Engineer: This site on the archaeal nascent polypeptide-associated complex protein is mostly helical and crowded with acidic side chains, with a few basic and hydrophobic ones among them. An antibody Fv has to make up for the water it strips from those charges.

The target sequence: MISNRQARRMMEKMGLNVEEIEGVKEVIMQMEGGRMIRVKDPTVYKLRTKEKDIAIYNVMGKEEVAEGEEEFTLSEEDVKLVMEQTGVTRDQAIQALVEAGGDLAAAILKLQQQSGN

The starting Fv: VH: EVQLQESGPSLVKPSQTLSLTCSVTGDSITGDHWSWIRKFPGNKLEYMGYISLKGATNYHPSLKSRISITRDTSKNQYYLQLNSVTTEDTATYYCARDSLEYWGQGTSVTVSS VL: DIVLTQSPATLSVTPGDSVSLSCRASQSVSISLHWYQQKSHESPRLLIKYKKYRDSGIPSRFSGSGSGTDFTLSINSVETEDFGMYFCQQGINNHQTFGGGTKLEIK

Co-folded model of the target and the binder:
Amino acid sequence: MISNRQARRMMEKMGLNVEEIEGVKEVIMQMEGGRMIRVKDPTVYKLRTKEKDIAIYNVMGKEEVAEGEEEFTLSEEDVKLVMEQTGVTRDQAIQALVEAGGDLAAAILKLQQQSGN
Amino acid sequence: EVQLQESGPSLVKPSQTLSLTCSVTGDSITGDHWSWIRKFPGNKLEYMGYISLKGATNYHPSLKSRISITRDTSKNQYYLQLNSVTTEDTATYYCARDSLEYWGQGTSVTVSS
Amino acid sequence: DIVLTQSPATLSVTPGDSVSLSCRASQSVSISLHWYQQKSHESPRLLIKYKKYRDSGIPSRFSGSGSGTDFTLSINSVETEDFGMYFCQQGINNHQTFGGGTKLEIK
Repeated sequence: MISNRQARRMMEKMGLNVEEIEGVKEVIMQMEGGRMIRVKDPTVYKLRTKEKDIAIYNVMGKEEVAEGEEEFTLSEEDVKLVMEQTGVTRDQAIQALVEAGGDLAAAILKLQQQSGN
Repeated sequence: EVQLQESGPSLVKPSQTLSLTCSVTGDSITGDHWSWIRKFPGNKLEYMGYISLKGATNYHPSLKSRISITRDTSKNQYYLQLNSVTTEDTATYYCARDSLEYWGQGTSVTVSS
Repeated sequence: DIVLTQSPATLSVTPGDSVSLSCRASQSVSISLHWYQQKSHESPRLLIKYKKYRDSGIPSRFSGSGSGTDFTLSINSVETEDFGMYFCQQGINNHQTFGGGTKLEIK
């Protein structure tokens, strides 16, 4: 397994200008058909090329591939279950799930406490 | 694919009740929330209310005393009743699924003597 | 009720222009801000849901942005089929509301 430090050294030895992009929590590659590739907690290097309008990014980290998803990792089944259990609208169900980080039980509990039922 | 179609009268006299039907195909009305929206002359849209997947209703406060949304699950239809209409209720009426991604084609209703 | 104020009321452009339509909410609507197009004699068409996500089949020239109370619908290189009304809508609570609309018309 090649380390981030080794990768940077290899790129610098090939004469590439390398800049680490700090503070990146996630890199998302959105693809046709709703597929996404997510790299969480990545190490990101920007490599400059001779062409000003072209940059190369080296992204190293744990990869996750998702299908039929956008920025929300919510399933229609989960959203409908929240609607069934709480009676709230789809927008309200999605909002609660997003606020709960996709945690179905936490979203339902929060909404039920707000309704007073 | 989910399809909605409004039906009902195009002309209603003042003080009467406006009654509209939304027929739904491609989805069960017990699986989602179903809305009524209207568009006034001058392009103003108003959300009127919804009936939930369990049959509970929620109405815009300005209509609360006059509006009723009901359903017949055996026909996969839901209904709008708007009592005591005036010329200000002249609009195009739409049915729509909850997150408003599926709309009916709309039905124009004129309230006039 | 949450008031959505759209500006400008009318936007006159030539096909190929890039434009931005504004929607301002009287209070935060969180993620619950959506954009619709309505052409003459048609039903509203969902363009952008939850601030920035294009609905299925919507051309990539449409994009949404913003947060809090200020939201923007952008159309990159307007096409002749894009002329019509544009509405924003919020559904954060049971009293859902629409903006007053922006008319996109040919110059």

What does it touch?

Analyst: Every structure and binding change here is a computational prediction, with nothing measured. Numbering runs sequentially along each chain; H: and L: mark the antibody's heavy and light chains, and target residues have no prefix. The heavy chain covers Lys80 to Arg90, with H:Asp32 salt-bridging Arg90. The light chain surrounds Asp91 and reaches Ile94, Gln95 and Glu71.

Engineer: The first step is L:Y53N with L:G91H. Is the predicted binding stronger or weaker?

Analyst: Much weaker, with no reliable pose. L:Tyr53 hydrogen-bonds to Glu71, which a shorter asparagine might not reach. L:Gly91 lies near Thr89 and Asp91, where histidine may not fit.

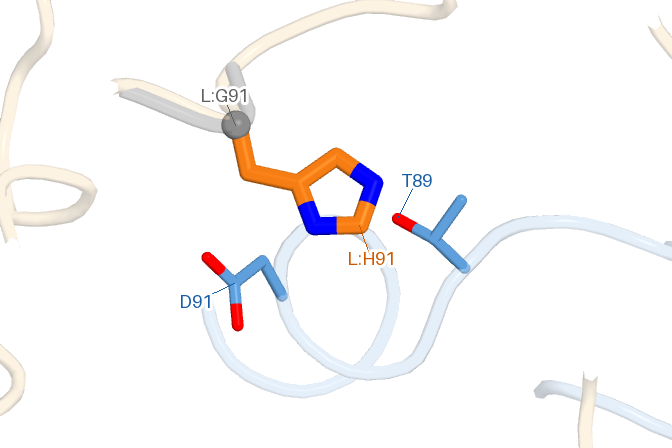
L:G91H beside Thr89 and Asp91, with the old side chain gray, the new one orange and target residues blue. Only one of the repeated predictions is pictured each time, with dashes for its possible hydrogen bonds; only those that persist from model to model count as bonds in the text.

Engineer: With L:S32F and L:D55V, does the modelled Fv still hold on as well?

Analyst: Yes, and even better, making this the current lead. L:Phe32 trades serine's hydrogen bond to Asp91 for packing across Asp91, Ile94 and Gln95, plausibly burying more nonpolar surface. H:Asp98 gains a salt bridge to Arg90. Position L:55 makes no lasting contact either way, though its contribution cannot be separated.

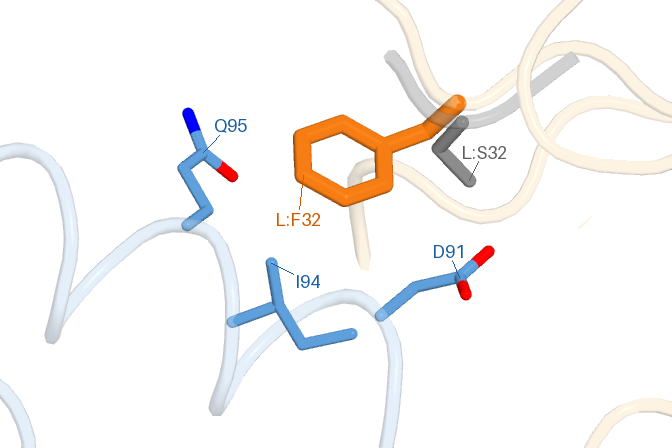
L:S32F near Asp91, Ile94 and Gln95, with the old binder laid onto the new pose.

Engineer: Do H:H33S, H:S52T and L:F32Y make a poorer predicted binder than the current lead?

Analyst: Yes, far poorer, and its placement is uncertain. Serine probably cannot replace H:His33, which rests on Met83 and hydrogen-bonds to the backbone of Gly87 and Val88. H:Thr52 adds a methyl near Gly87, and L:Tyr32 adds a hydroxyl to a well-packed ring.

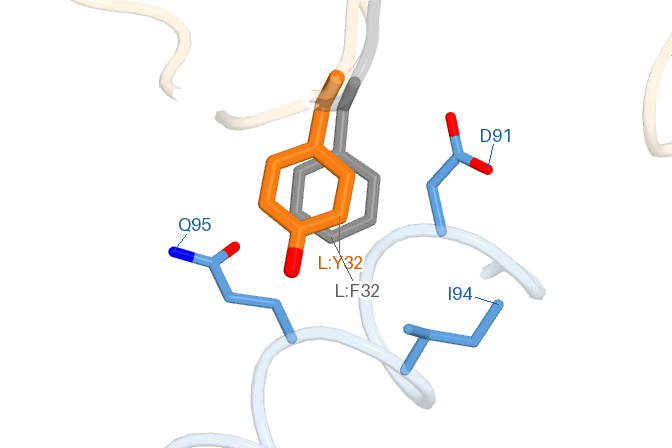
L:F32Y near Asp91, Ile94 and Gln95, with the variant laid onto the earlier pose.

Engineer: Is the variant with H:S52T, L:S30K and L:Y53R predicted to be stronger?

Analyst: Yes, stronger, and it becomes the current lead. H:Thr52 settles against Gly87, which serine only grazed. Two idle positions also engage: L:Lys30 salt-bridges Glu99, and L:Arg53 lies against Phe72 and hydrogen-bonds to its backbone. L:Ile31 and L:Tyr50 reach Phe72 too. Positive charge probably suits these acidic surroundings.

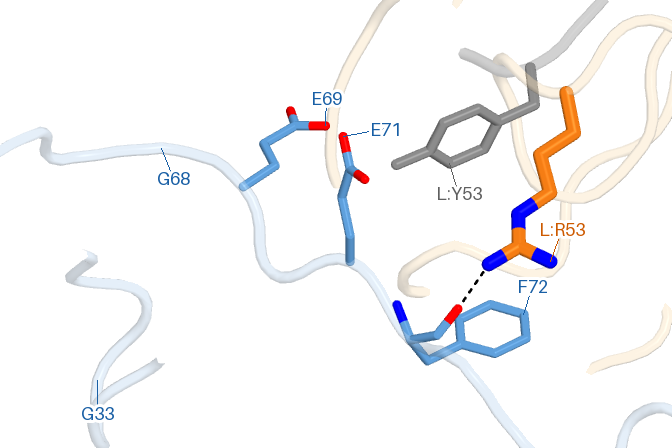
L:Y53R with Glu69, Glu71 and Phe72.

Engineer: Classify predicted binding after L:I31M and L:N94L: increased, decreased or unchanged?

Analyst: Essentially unchanged, so the lead stays. L:Met31 keeps Phe72 and adds Glu69, while L:Leu94 replaces a hydrogen bond to Gln92 with packing. L:Lys51 gains a salt bridge to Glu70, but extra contacts bring no net benefit.

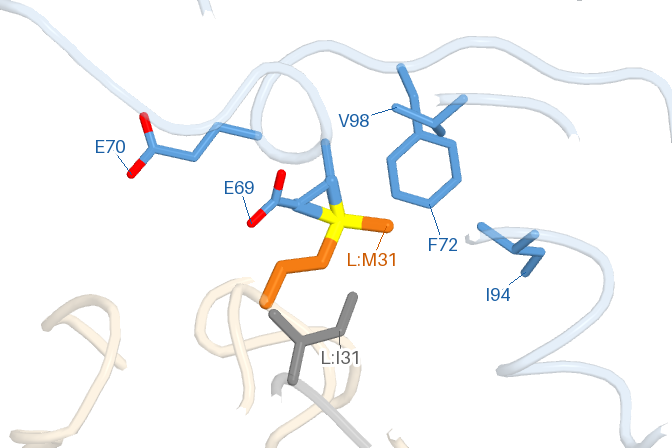
L:I31M among Glu69, Glu70, Phe72 and Ile94.

Engineer: Are H:T52K, H:L53E and L:I92T together expected to strengthen or weaken binding?

Analyst: To weaken it greatly, leaving no dependable pose. H:Leu53 rests against Glu84, which would likely repel a glutamate, and lysine may crowd Gly87 where H:Thr52 fits. L:Ile92 has little contact to lose.

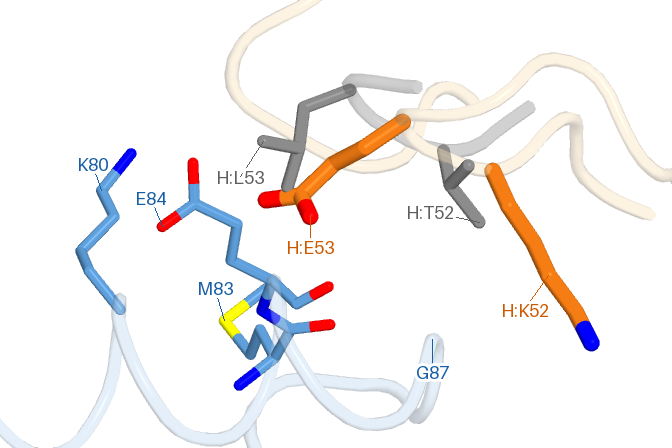
H:L53E and H:T52K near Met83, Glu84 and Gly87.

Engineer: Does the predicted hold survive H:Y50M, L:F32Y and L:R53Y?

Analyst: No, it is far weaker, and no pose is convincing. Methionine cannot make H:Tyr50's hydrogen bond to the Gly87 backbone, and L:Tyr53 gives up the arginine that engages Phe72. L:F32Y has now accompanied two large drops, though never alone.

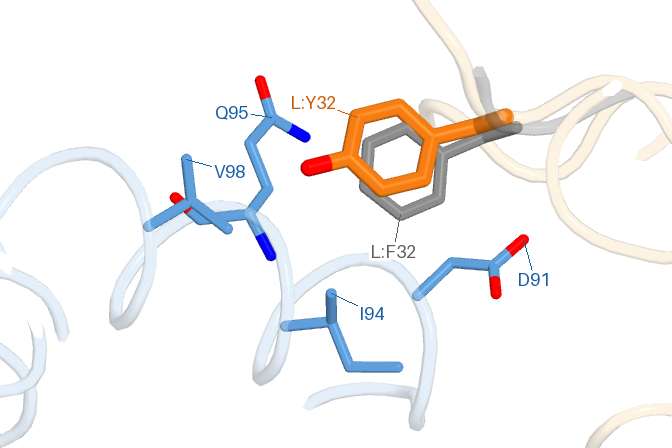
L:F32Y beside Asp91, Ile94, Gln95 and Val98.

Engineer: Do H:G31S, H:H33N and L:N93F give a poorer binder in the model?

Analyst: Yes, poorer. H:Ser31 keeps the backbone hydrogen bond to Lys80, and L:Phe93 only brushes Gln92, as asparagine did. H:Asn33 retains Met83 and Val88 but loses Gly87. Despite new polar contacts elsewhere, losing H:Asp98's salt bridge and L:Arg53's hydrogen bond may tip the balance.

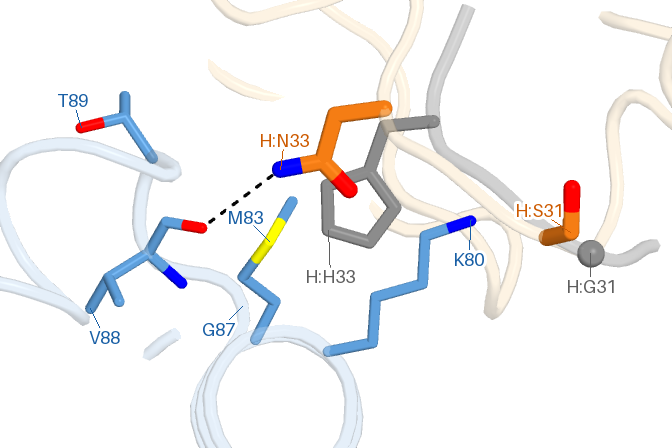
H:H33N and H:G31S near Lys80, Met83, Gly87 and Val88.

Engineer: Is a variant with H:T52F and H:D98E predicted to bind more strongly?

Analyst: No, far more weakly. H:Asp98 holds Arg90 through a salt bridge and hydrogen bonds involving the backbone; glutamate loses them all and touches only Thr89. Length seems to matter as well as charge. H:Phe52 still meets Gly87, but H:His33 no longer does.

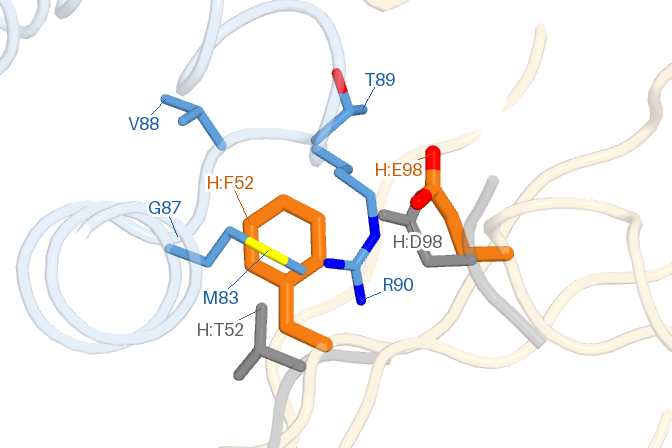
H:D98E and H:T52F near Gly87, Thr89 and Arg90.

Engineer: How would you classify the computed effect of H:D32S, H:L53M and L:N94Q?

Analyst: Binding is about unchanged, and the lead stands. H:Ser32 forfeits salt bridges to Lys80 and Arg90, L:Gln94 drops the Gln92 hydrogen bond, and H:Asp98 loses its hydrogen bonds to Arg90. H:Met53, spreading beyond Glu84 onto Lys80 and Met83, may compensate, as may a new L:Lys30 salt bridge to Glu69.

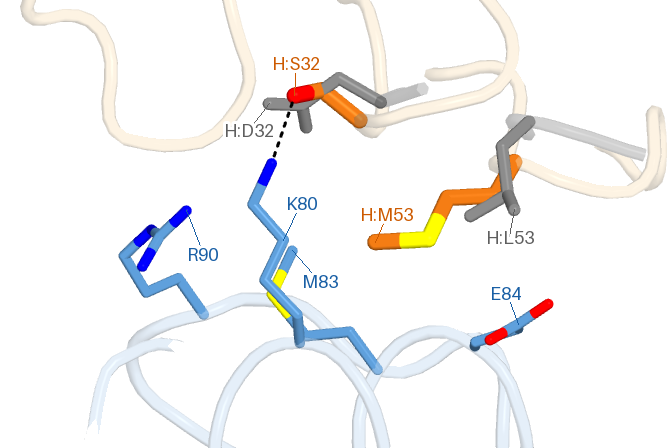
H:L53M and H:D32S with Lys80, Met83, Glu84 and Arg90.

Engineer: With H:G31S, H:L53M and H:S99G, is the prediction stronger or weaker?

Analyst: Stronger, and all three enter the current lead. H:Met53 adds Met83 to leucine's Glu84 contact, and H:Asp98 also reaches Met83. H:Ser31 preserves the Lys80 bond, while H:Gly99, like serine, scarcely meets Arg90. Fuller burial of Met83, with the salt bridges intact, is a plausible reason.

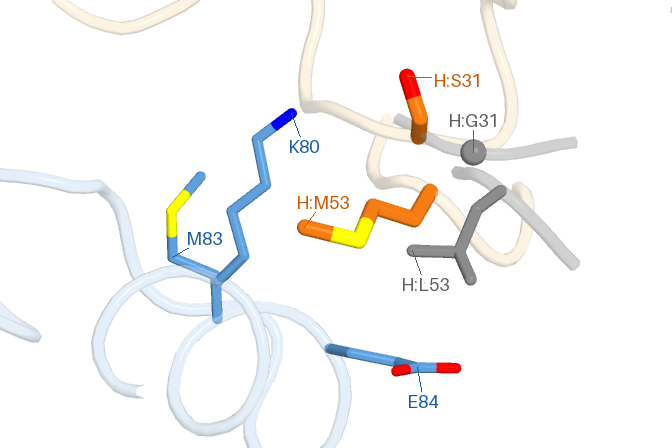
H:L53M and H:G31S beside Lys80, Met83 and Glu84.

Engineer: Is the Fv expected to hold on as well with L:K51Y, L:K52R and L:N94S?

Analyst: Yes, about as well, so the lead is retained. L:Lys52 salt-bridges Glu69 and Glu70, whereas L:Arg52 and L:Tyr51 merely skim them. L:Ser94 loses the Gln92 hydrogen bond. These polar contacts may be worth little more than the water they replace.

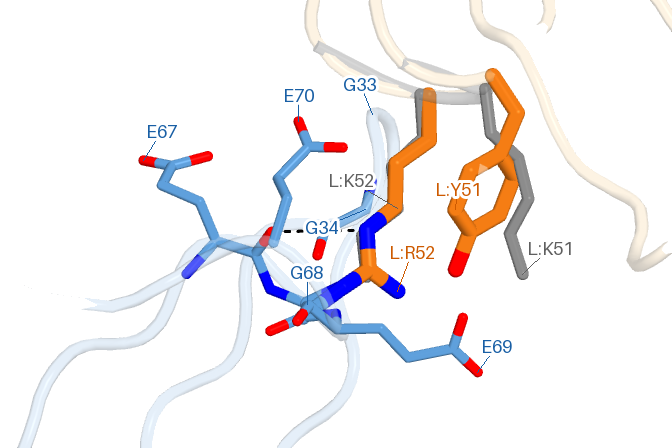
L:K52R and L:K51Y near Glu67, Glu69 and Glu70, with the old binder laid onto the new pose.

Engineer: Do L:K52S, L:I92K and L:N94L leave a poorer predicted binder?

Analyst: No, an equivalent one, and none is adopted. L:Ser52 abandons both glutamates, L:Lys92 and L:Leu94 hardly touch the target, and L:Lys30 loses a hydrogen bond to Gln95. The L:Lys52 salt bridges again look dispensable.

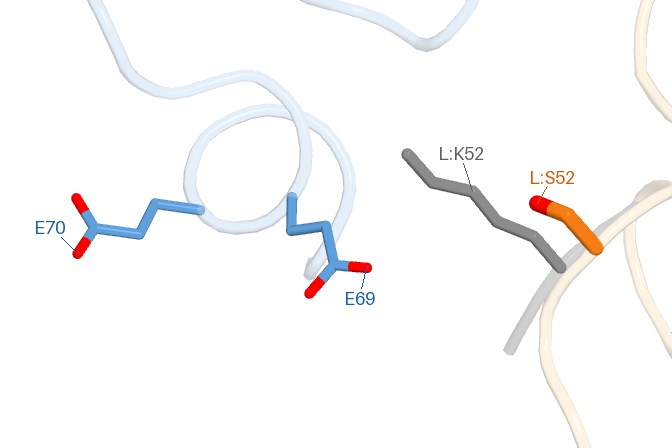
L:K52S with Glu69 and Glu70.

Engineer: Do H:D32Q, H:D98W and L:G91D make a stronger binder in the model?

Analyst: No, a much weaker one, without a trustworthy pose. Both acidic partners of Arg90 disappear, one replaced by a bulky ring. L:Asp91 also brings negative charge near the target's own Asp91. Any of these could contribute.

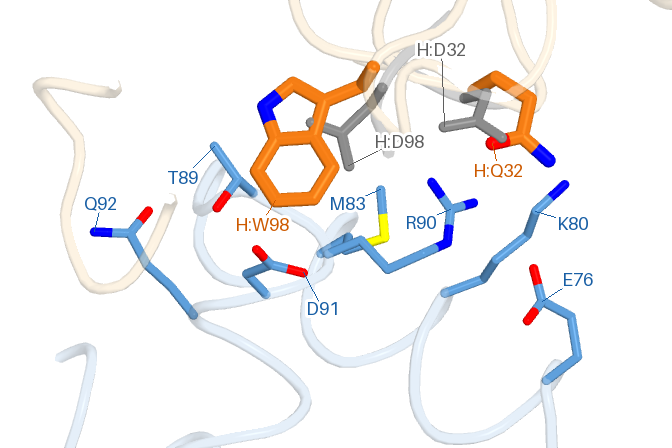
H:D98W and H:D32Q near Lys80, Met83 and Arg90, with the variant laid onto the earlier pose.

Engineer: With H:G99F and L:R53K, is predicted binding increased, decreased or unchanged?

Analyst: Decreased. L:Lys53 keeps the charge but loses both Phe72 contacts, suggesting that arginine's reach and flat guanidinium group matter. H:Phe99 presses against Arg90, while neighboring H:Asp98 loses Met83.

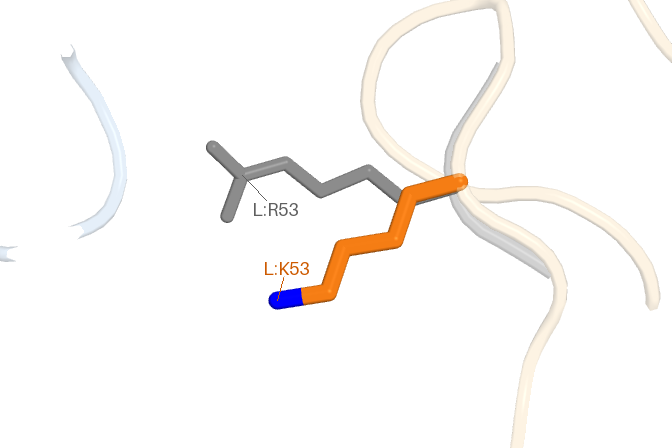
L:R53K, with the old binder laid onto the new pose and no target residue close enough to draw.

Engineer: Are L:Y50K and L:I92K predicted to give a stronger or weaker binder?

Analyst: Neither, it is on par with the lead, which stays. L:Lys50 keeps Ile94 and adds Glu69, but loses Phe72 and the Asp91 hydrogen bond. Its charge may compensate among so many acids. L:Lys92 remains peripheral.

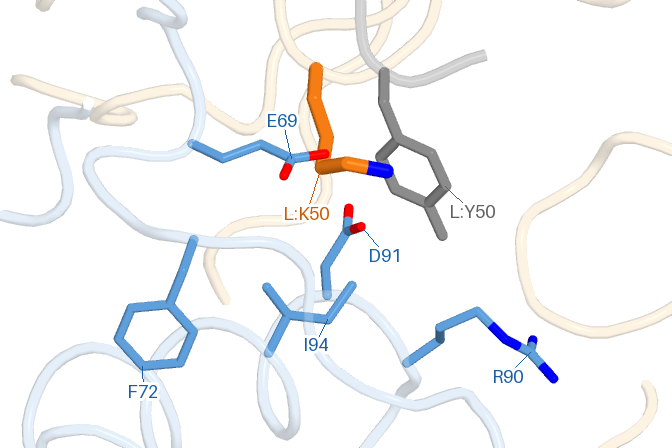
L:Y50K among Glu69, Phe72, Asp91 and Ile94.

Engineer: Does the modelled hold stay as good with H:G99F and L:G91A?

Analyst: No, it is far weaker. H:Phe99 now leans on Arg90 and L:Ala91 on Asp91, but H:Asp98 loses Met83, Thr89 and a backbone hydrogen bond to Arg90. Filling the space these glycines leave may push the central contacts apart.

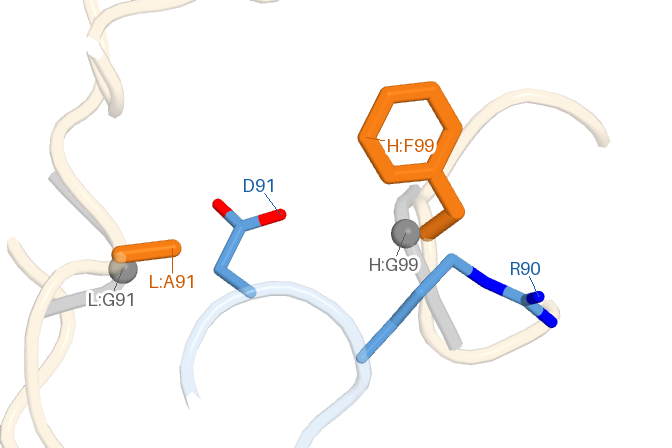
L:G91A and H:G99F beside Arg90 and Asp91.

Engineer: Do H:Y50D, L:F32V and L:Y50M yield a poorer predicted binder?

Analyst: Yes, poorer. H:Asp50 loses Gly87 and Thr89, and H:His33 and H:Thr52 also slip off Gly87. L:Val32 misses Ile94, while L:Met50 loses Phe72 and the Asp91 hydrogen bond. Removing three rings probably leaves the surface underfilled.

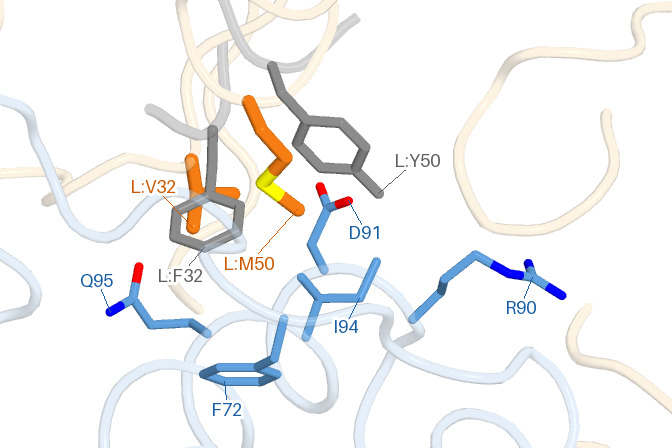
L:Y50M and L:F32V near Phe72, Asp91, Ile94 and Gln95.

Engineer: Which design is best overall?

Analyst: The lead carrying H:G31S, H:S52T, H:L53M, H:S99G, L:S30K, L:S32F, L:Y53R and L:D55V. It has a confidently modelled interface and is predicted to bind far better than the start.

Its sequence: VH: EVQLQESGPSLVKPSQTLSLTCSVTGDSITSDHWSWIRKFPGNKLEYMGYITMKGATNYHPSLKSRISITRDTSKNQYYLQLNSVTTEDTATYYCARDGLEYWGQGTSVTVSS VL: DIVLTQSPATLSVTPGDSVSLSCRASQSVKIFLHWYQQKSHESPRLLIKYKKRRVSGIPSRFSGSGSGTDFTLSINSVETEDFGMYFCQQGINNHQTFGGGTKLEIK

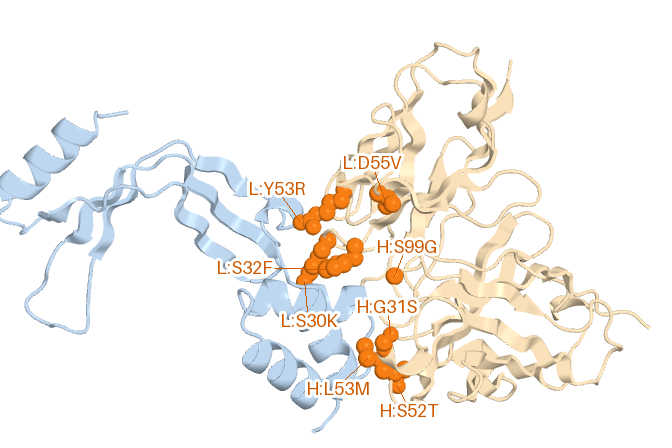
The final complex, with the target pale blue, the binder pale orange and side chains that differ from the start as orange spheres.

Engineer: What does this target want from a binder?

Analyst: The predictions favor a short acid at H:98 gripping Arg90, supported by H:Asp32. Around the Gly87 loop, they favor H:His33 and H:Tyr50 for backbone hydrogen bonds and a compact H:Thr52, with flexible, nonpolar H:Met53 over Met83. On the light chain, they favor L:Phe32 across Ile94 and Gln95, L:Arg53 on Phe72 and L:Lys30 facing Glu99. Positions L:52, L:92 and L:94 look tolerant.

Mutations came in groups, so individual roles remain inferences. The predictions argue against enlarging H:Asp98 or the glycines at H:99 and L:91, large side chains at H:52, tyrosine or valine at L:32, and acids facing Glu84 or Asp91.